Design review: a four-helix minibinder against bacterial ribosomal protein uS17

The most distinctive residue of this site is a valine on a strand, a greasy spot in a neighborhood of arginines, lysines and threonines. It belongs to small ribosomal subunit protein uS17 from Bacteria, a protein that binds ribosomal RNA. The binder is a 68-residue helical minibinder. Every structure and outcome below was computed by a structure prediction model; none has been tested at the bench.

Target, uS17: MATKAEVTGVVVSSKMEKSVVVAVQRQVRHPLYGKIQRRTSRFVAHNTVDDIKVGDRVSLAETRPLSRRKRWVVTRVIERAK
Starting binder: SKDEAEEILNIMINMAKQYPEYEKKLKELKKEGVGKEGFEKYEELFKKLAEKSPQFAILISEFKELIQ

The two are predicted to dock like this:
Amino acid sequence: MATKAEVTGVVVSSKMEKSVVVAVQRQVRHPLYGKIQRRTSRFVAHNTVDDIKVGDRVSLAETRPLSRRKRWVVTRVIERAK
Amino acid sequence: SKDEAEEILNIMINMAKQYPEYEKKLKELKKEGVGKEGFEKYEELFKKLAEKSPQFAILISEFKELIQ
């Protein structure tokens, strides 16, 4: 059975009901080309955390599509914005 | 896009309220408008912000990608 991906990012929008936009940075390795490429992506995630705020660092898990564009869920808040 | 970059900058300004010297510099960056040359002027600011938290580091990286 395949394990669902889990990623870490920062909430950049919480203006939608029950959803947040999270910025996630990832590195892509291409050893054949010898270059490291860094990519930042915005994910729309279902939010089950009541006090989530912009700037919070959160963990996301991939889930069954909850809507056309929402395939992630917030699993927990790692660190609140200070 | 520049609209998206401004959104990220506004988030950083709000988070920087507890660091008034950095908040001031970020507001100056916003007033000048963001171009490639202006971004280089603020590299020291971004290094110091990234040291404050992982959240700033991620937001700065997103900002840089959006203005290129």
């Amino acid at each position: 059975m395949a394990t669902k991906a889990e990623v870490t990012g920062v909430v950049v929008s919480s203006k939608m009901e029950k959803s947040v936009v999270v910025a996630v940075q990832r590195q892509v390795r291409h050893p054949l080309y010898g270059k490291i490429q860094r990519r930042t992506s915005r994910f729309v995630a279902h939010n089950t955390v009541d006090d989530i705020k912009v700037g919070d660092r959160v963990s996301l898990a991939e889930t069954r599509p909850l809507s056309r564009r929402k395939r992630w869920v917030v699993t927990r808040v790692i660190e609140r914005a200070k | 896009s520049k609209d998206e970059a401004e959104e990220i900058l506004n988030i950083m300004i709000n988070m920087a309220k507890q660091y008034p010297e950095y908040e001031k510099k970020l507001k100056e960056l916003k007033k000048e408008g963001v171009g490639k040359e202006g971004f280089e002027k603020y590299e020291e600011l971004f290094k110091k912000l990234a040291e404050k938290s992982p959240q700033f580091a991620i937001l700065i990286s997103e900002f840089k990608e959006l203005i290129q």

That valine is the target's Val10. Near it lie the target's Val12 and Val54, with Arg42, Arg57 and Lys82 supplying positive charge and Thr40 and Gln25 offering hydrogen bonds. The starting binder had no trustworthy predicted placement on this surface, so its contacts cannot be described. Each trial was compared with the current lead, which at first was that starting design.

1. Bottom line on Glu7Met/Glu65Arg: poorer predicted binding. The starting design stayed the current lead. Position 7 is on the binder's helix 1 and position 65 on helix 4. Neither the old nor the new complex was placed reliably, so contacts cannot explain the result. Adding positive charge opposite an arginine-rich target may have been unhelpful.

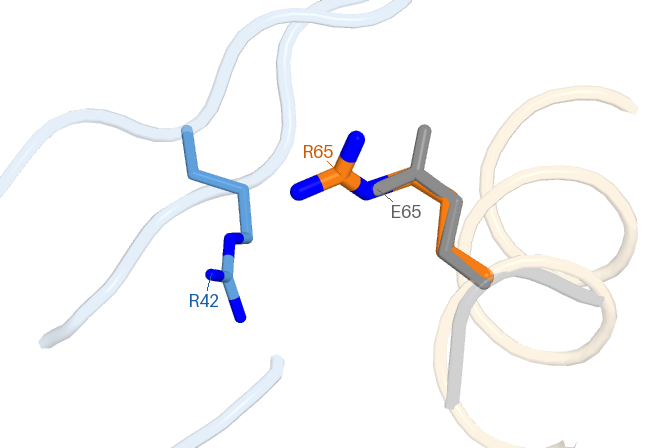
Close-up of Glu65Arg, with the old side chain gray, the new one orange and the target's Arg42 blue; the old binder is laid onto the new pose. Dashes in these pictures mark polar contacts in a single prediction; the text counts only contacts that most of the models share.

2. Our model estimated that Glu43Arg/Glu62Gln boosted binding, and both swaps were carried forward. On helix 4, the binder's Gln62 now lay against the target's Thr40 and Arg42. Arg43, on helix 3, made no lasting contact with the target. Neutral, polar glutamine plausibly suits this mixed patch, but the two swaps were not separated.

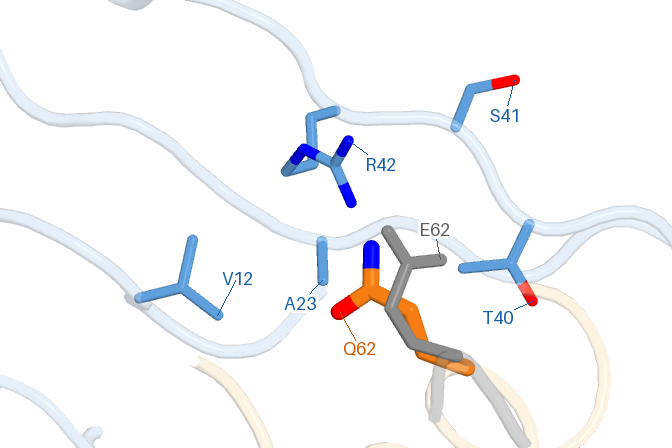
Close-up of Glu62Gln with the target's Val12, Ala23, Thr40, Ser41 and Arg42.

3. What Ile11Tyr/Ile58Lys produced, where the target is concerned, was far weaker predicted binding; neither swap was kept. In the current lead, Ile11 on helix 1 rested against the target's Val12 and Val54, and Ile58 on helix 4 covered Val10. The variant had no dependable placement. A charged lysine in place of a nonpolar isoleucine is a likely part of the trouble, though tyrosine's share is unknown.

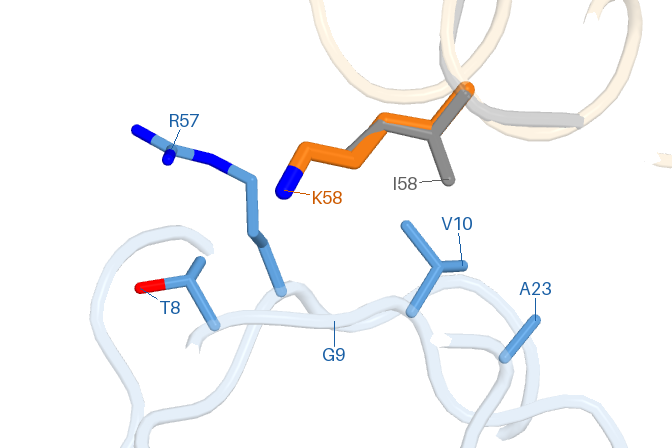
Close-up of Ile58Lys, laid onto the earlier design's pose, with the target's Thr8, Gly9, Val10, Ala23 and Arg57.

4. With Leu66Met installed, the binder was expected to prove inferior, and the current lead stayed. Leu66, near the end of helix 4, had only grazed the target's Arg42, and the methionine version could not be placed with confidence. So slight a contact does not explain the loss.

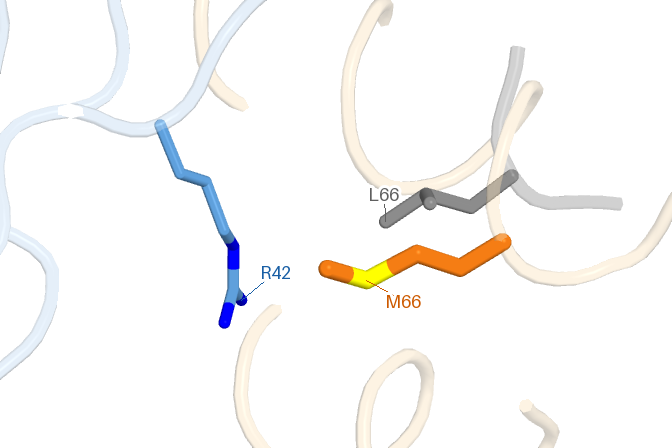
Close-up of Leu66Met with the target's Arg42.

5. Bottom line on Gln18Glu/Ser61Glu: poorer predicted binding, so neither was adopted. Gln18, in a loop of the binder, had lain along the target's Lys82, while Ser61 on helix 4 had hydrogen-bonded to Gln25. Neither contact could be read reliably afterwards. Glutamate is larger than serine and charged, which may not suit position 61; a charge match with Lys82 evidently did not rescue the pair.

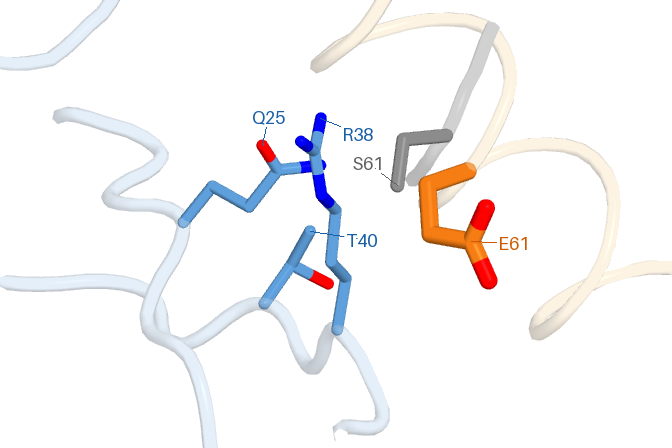
Close-up of Ser61Glu with the target's Gln25, Arg38 and Thr40.

6. Our model estimated that Gln55Leu/Ile58Val greatly diminished binding, and both were dropped. On helix 4, Gln55 had touched the target's Val10 and Arg57 and hydrogen-bonded to the backbone of Glu79, while Ile58 had covered Val10. The new pose was unreliable. Leucine cannot make glutamine's side-chain hydrogen bond, and valine is smaller than isoleucine; either change could have contributed.

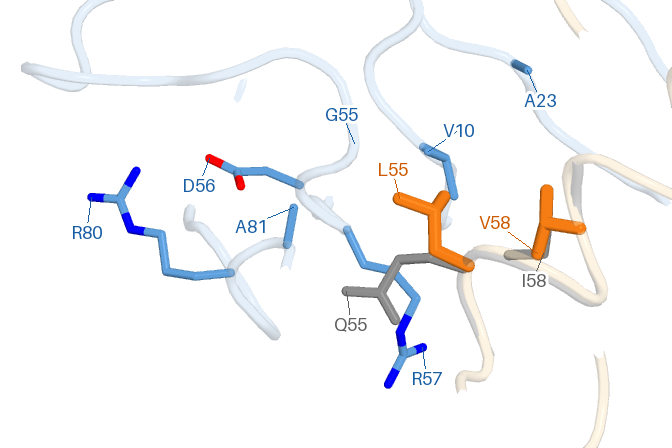
Close-up of Gln55Leu and Ile58Val, laid onto the earlier design's pose, with the target's Val10, Ala23, Gly55, Asp56, Arg57, Arg80 and Ala81.

7. What Glu4Leu/Glu65Leu produced, where the target is concerned, was far weaker predicted binding, and the current lead was unchanged. Glu4 on helix 1 had formed a salt bridge with the target's Arg42. Glu65 on helix 4 had touched Arg39 and Thr40 and hydrogen-bonded to Thr40, including its backbone. Leucine can supply neither the charge nor the hydrogen bonds, a plausible reason for the loss of a clear pose.

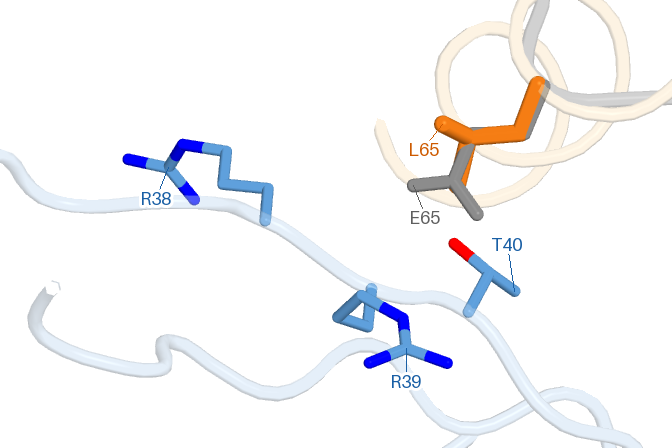
Close-up of Glu65Leu, laid onto the earlier design's pose, with the target's Arg38, Arg39 and Thr40.

8. With Glu4Gln/Gln62Phe installed, the binder was expected to prove about equivalent, and the pair was not carried forward. Gln4 exchanged the salt bridge with the target's Arg42 for a hydrogen bond. Phe62 kept glutamine's contacts with Thr40 and Arg42 and added Ala23. The lost charge pairing and the added nonpolar contact may have offset each other.

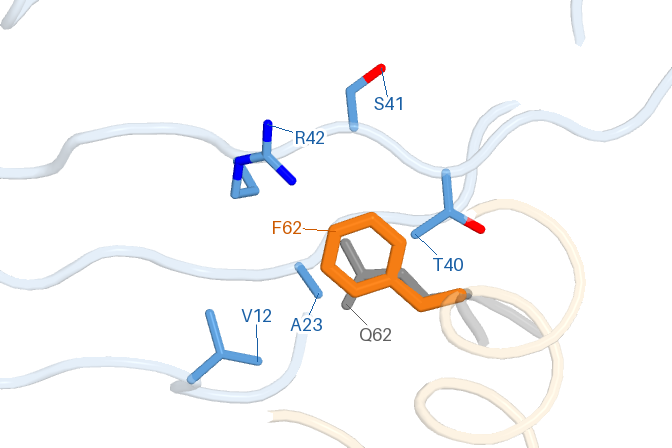
Close-up of Gln62Phe with the target's Val12, Ala23, Thr40, Ser41 and Arg42.

9. Bottom line on Pro54Phe/Ile60Val: improved predicted binding, and both became part of the current lead. At position 54 on helix 4, proline had met only the target's Arg57; phenylalanine also covered Thr8, Gly9 and Val10. Position 60 made no lasting contact before or after. Ile58 gained contact with Gln25, while Glu4 lost its packing against Arg42. The broad aromatic ring is a likely contributor, though the swaps were made together.

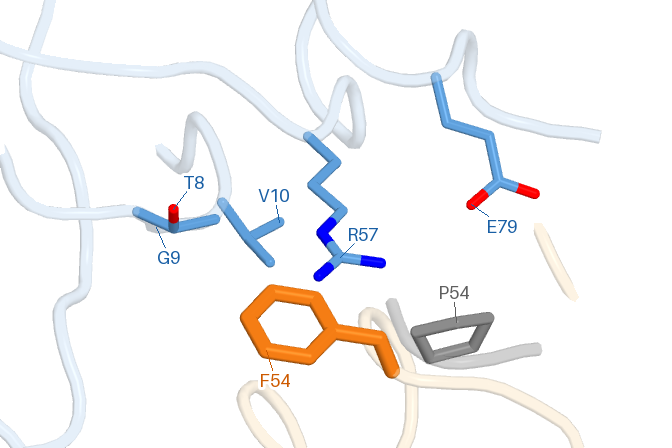
Close-up of Pro54Phe with the target's Thr8, Gly9, Val10, Arg57 and Glu79.

10. Our model estimated that Gln18Asp/Phe54Asp greatly diminished binding; neither was retained. Phe54's cover over the target's Thr8, Gly9, Val10 and Arg57 and Gln18's contact with Lys82 both gave way to an unreliable pose. A small charged side chain cannot replace the nonpolar ring over Val10, even with Arg57 nearby.

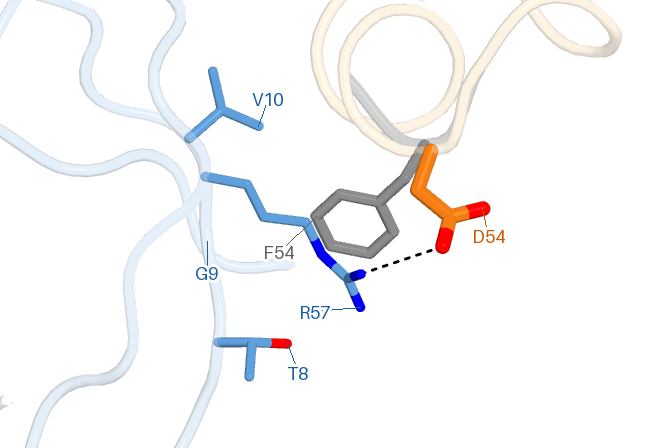
Close-up of Phe54Asp with the target's Thr8, Gly9, Val10 and Arg57.

11. What Gln18Ser/Phe54Gly produced, where the target is concerned, was far weaker predicted binding, so the current lead stood. The same two contact regions were at stake, and again no firm placement emerged. Glycine has no side chain to cover the patch that Phe54 had filled, and serine is shorter than glutamine beside Lys82.

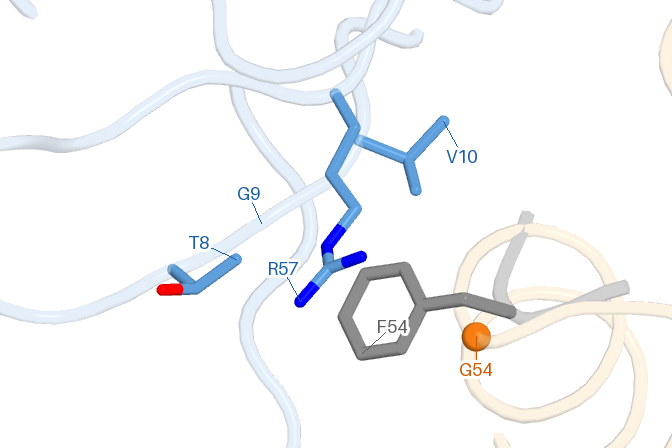
Close-up of Phe54Gly with the target's Thr8, Gly9, Val10 and Arg57.

12. With Glu7Gln/Gln55Asn installed, the binder was expected to prove far inferior, and both swaps were set aside. Glu7 on helix 1 had paired with the target's Lys15, and Gln55 on helix 4 had rested on Val10 and Arg57. Glutamine lacks the charge for that salt bridge, and asparagine is shorter than glutamine. Either could matter, but the variant's pose was too uncertain to tell.

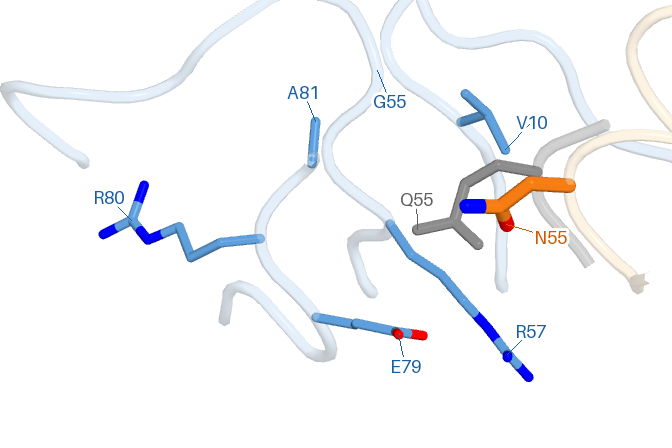
Close-up of Gln55Asn with the target's Val10, Gly55, Arg57, Glu79, Arg80 and Ala81.

13. Bottom line on Phe54Pro/Gln62Glu: poorer predicted binding, and the current lead kept Phe54 and Gln62. Pro54 retained only the target's Arg57. Glu62 kept Thr40 and gained a salt bridge with Arg42, while Ile58 moved from Gln25 to Gly9. The new charge pairing apparently did not make up for the smaller nonpolar contact at position 54.

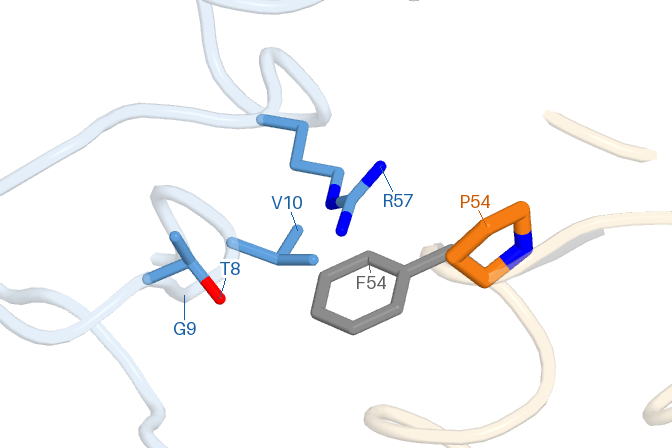
Close-up of Phe54Pro with the target's Thr8, Gly9, Val10 and Arg57.

14. Our model estimated that Phe54Leu/Ser61Ala greatly diminished binding, and neither was kept. Phe54 had covered the target's Thr8, Gly9, Val10 and Arg57, and Ser61 had hydrogen-bonded to Thr40. The variant had no clear placement. Leucine is nonpolar but lacks the aromatic ring, and alanine cannot form serine's side-chain hydrogen bond; the trial does not divide the blame.

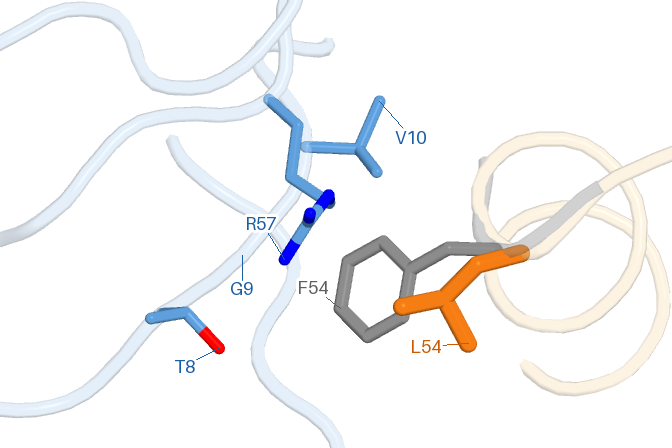
Close-up of Phe54Leu with the target's Thr8, Gly9, Val10 and Arg57.

15. What Gln62Leu produced, where the target is concerned, was far tighter predicted binding, and this single swap joined the current lead. Leu62 met the same target residues as Gln62, Thr40 and Arg42, while Glu65 lost its packing against Thr40. The contact list therefore does not explain so large a gain. One possibility is that leucine can be buried without sacrificing a polar group's contact with water.

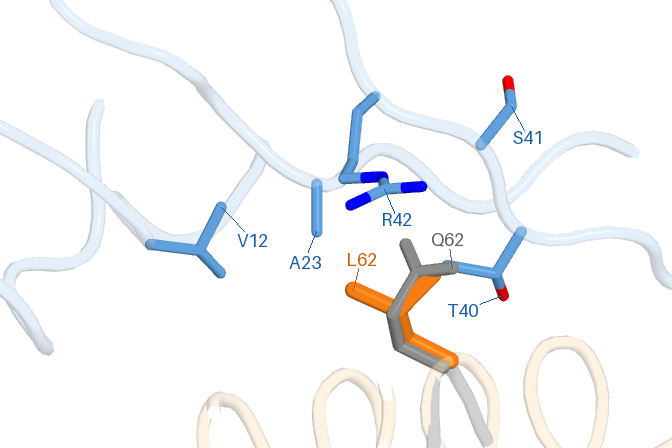
Close-up of Gln62Leu with the target's Val12, Ala23, Thr40, Ser41 and Arg42.

16. With Glu4Ala/Ala57Arg installed, the binder was expected to prove superior, and both swaps were carried forward. On helix 1, Ala4 gave up the salt bridge with the target's Arg42 and only brushed it. On helix 4, Arg57, previously an alanine without lasting contact, hydrogen-bonded to Gln25. Ser61 and Glu65 also gained packing against Thr40. The new polar contacts may have outweighed the lost salt bridge, but the swaps were not tested apart.

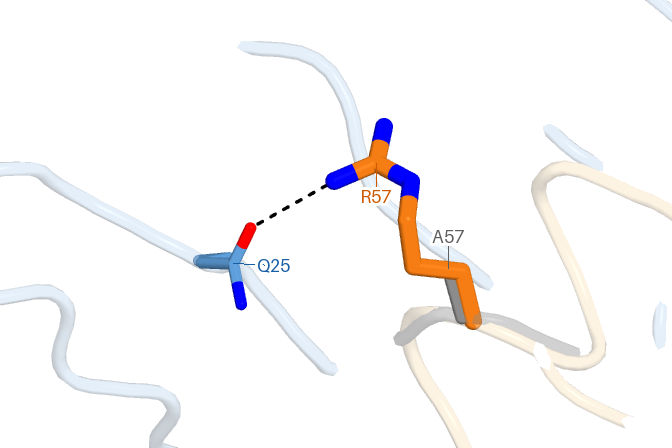
Close-up of Ala57Arg with the target's Gln25.

17. Bottom line on Phe54Asn/Glu65Ser: far poorer predicted binding, so neither was adopted. Asn54 kept only the target's Arg57. Ser65 just reached Thr40, without glutamate's hydrogen bond to that residue's backbone. Gln55's hydrogen bond to the backbone of Gly55 and the contacts of Ile58 with Gln25 and Ser61 with Thr40 also disappeared. Both new side chains are smaller, and asparagine is polar where the ring had been.

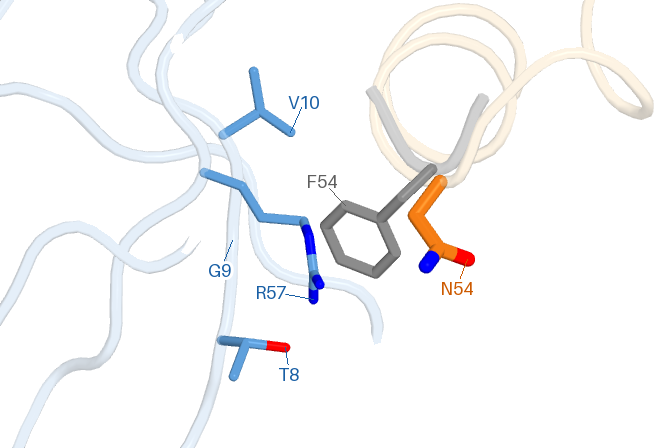
Close-up of Phe54Asn with the target's Thr8, Gly9, Val10 and Arg57.

The overall best was the design from trial 16, carrying Glu4Ala, Glu43Arg, Pro54Phe, Ala57Arg, Ile60Val and Gln62Leu. It was predicted to bind far better than the start, with a confidently modelled interface.

Final binder: SKDAAEEILNIMINMAKQYPEYEKKLKELKKEGVGKEGFEKYRELFKKLAEKSFQFRILVSLFKELIQ

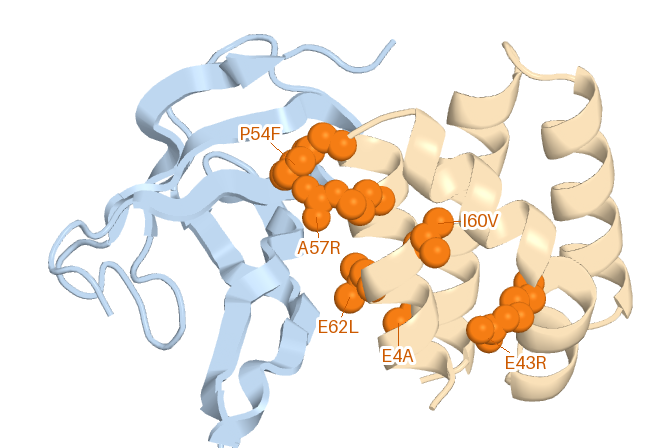
The whole final complex, with the target pale blue, the binder pale orange and the side chains that differ from the start as orange spheres.

What this target wants from a binder

The predictions favor a helix 4 that carries most of the interface, supported by helix 1. Position 54 favors phenylalanine over the target's Thr8, Gly9, Val10 and Arg57: proline, aspartate, glycine, leucine and asparagine all came out worse, though always with a second swap. Isoleucine is favored at 58, over Val10, Ala23 and Gln25, and at 11, against Val12 and Val54. Position 62 favors leucine beside Thr40, Ser41 and Arg42, the clearest lesson because that swap was tested alone.

Around this nonpolar core, the predictions favor polar side chains that can hydrogen-bond: glutamine at 55, serine at 61 and glutamate at 65. Arginine at 57 looks useful for reaching Gln25, but it arrived with Glu4Ala, so its own value is unsettled. The salt bridge from position 4 to Arg42 appears dispensable in the final setting.

The predictions advise against putting charge or very small side chains over Val10, and against removing the hydrogen-bonding groups that face Thr40. They also caution against counting on a new charge pair with the target's basic residues to repay lost nonpolar cover. Most replacements were tested in pairs, so these preferences are firmer for the surface as a whole than for any one residue.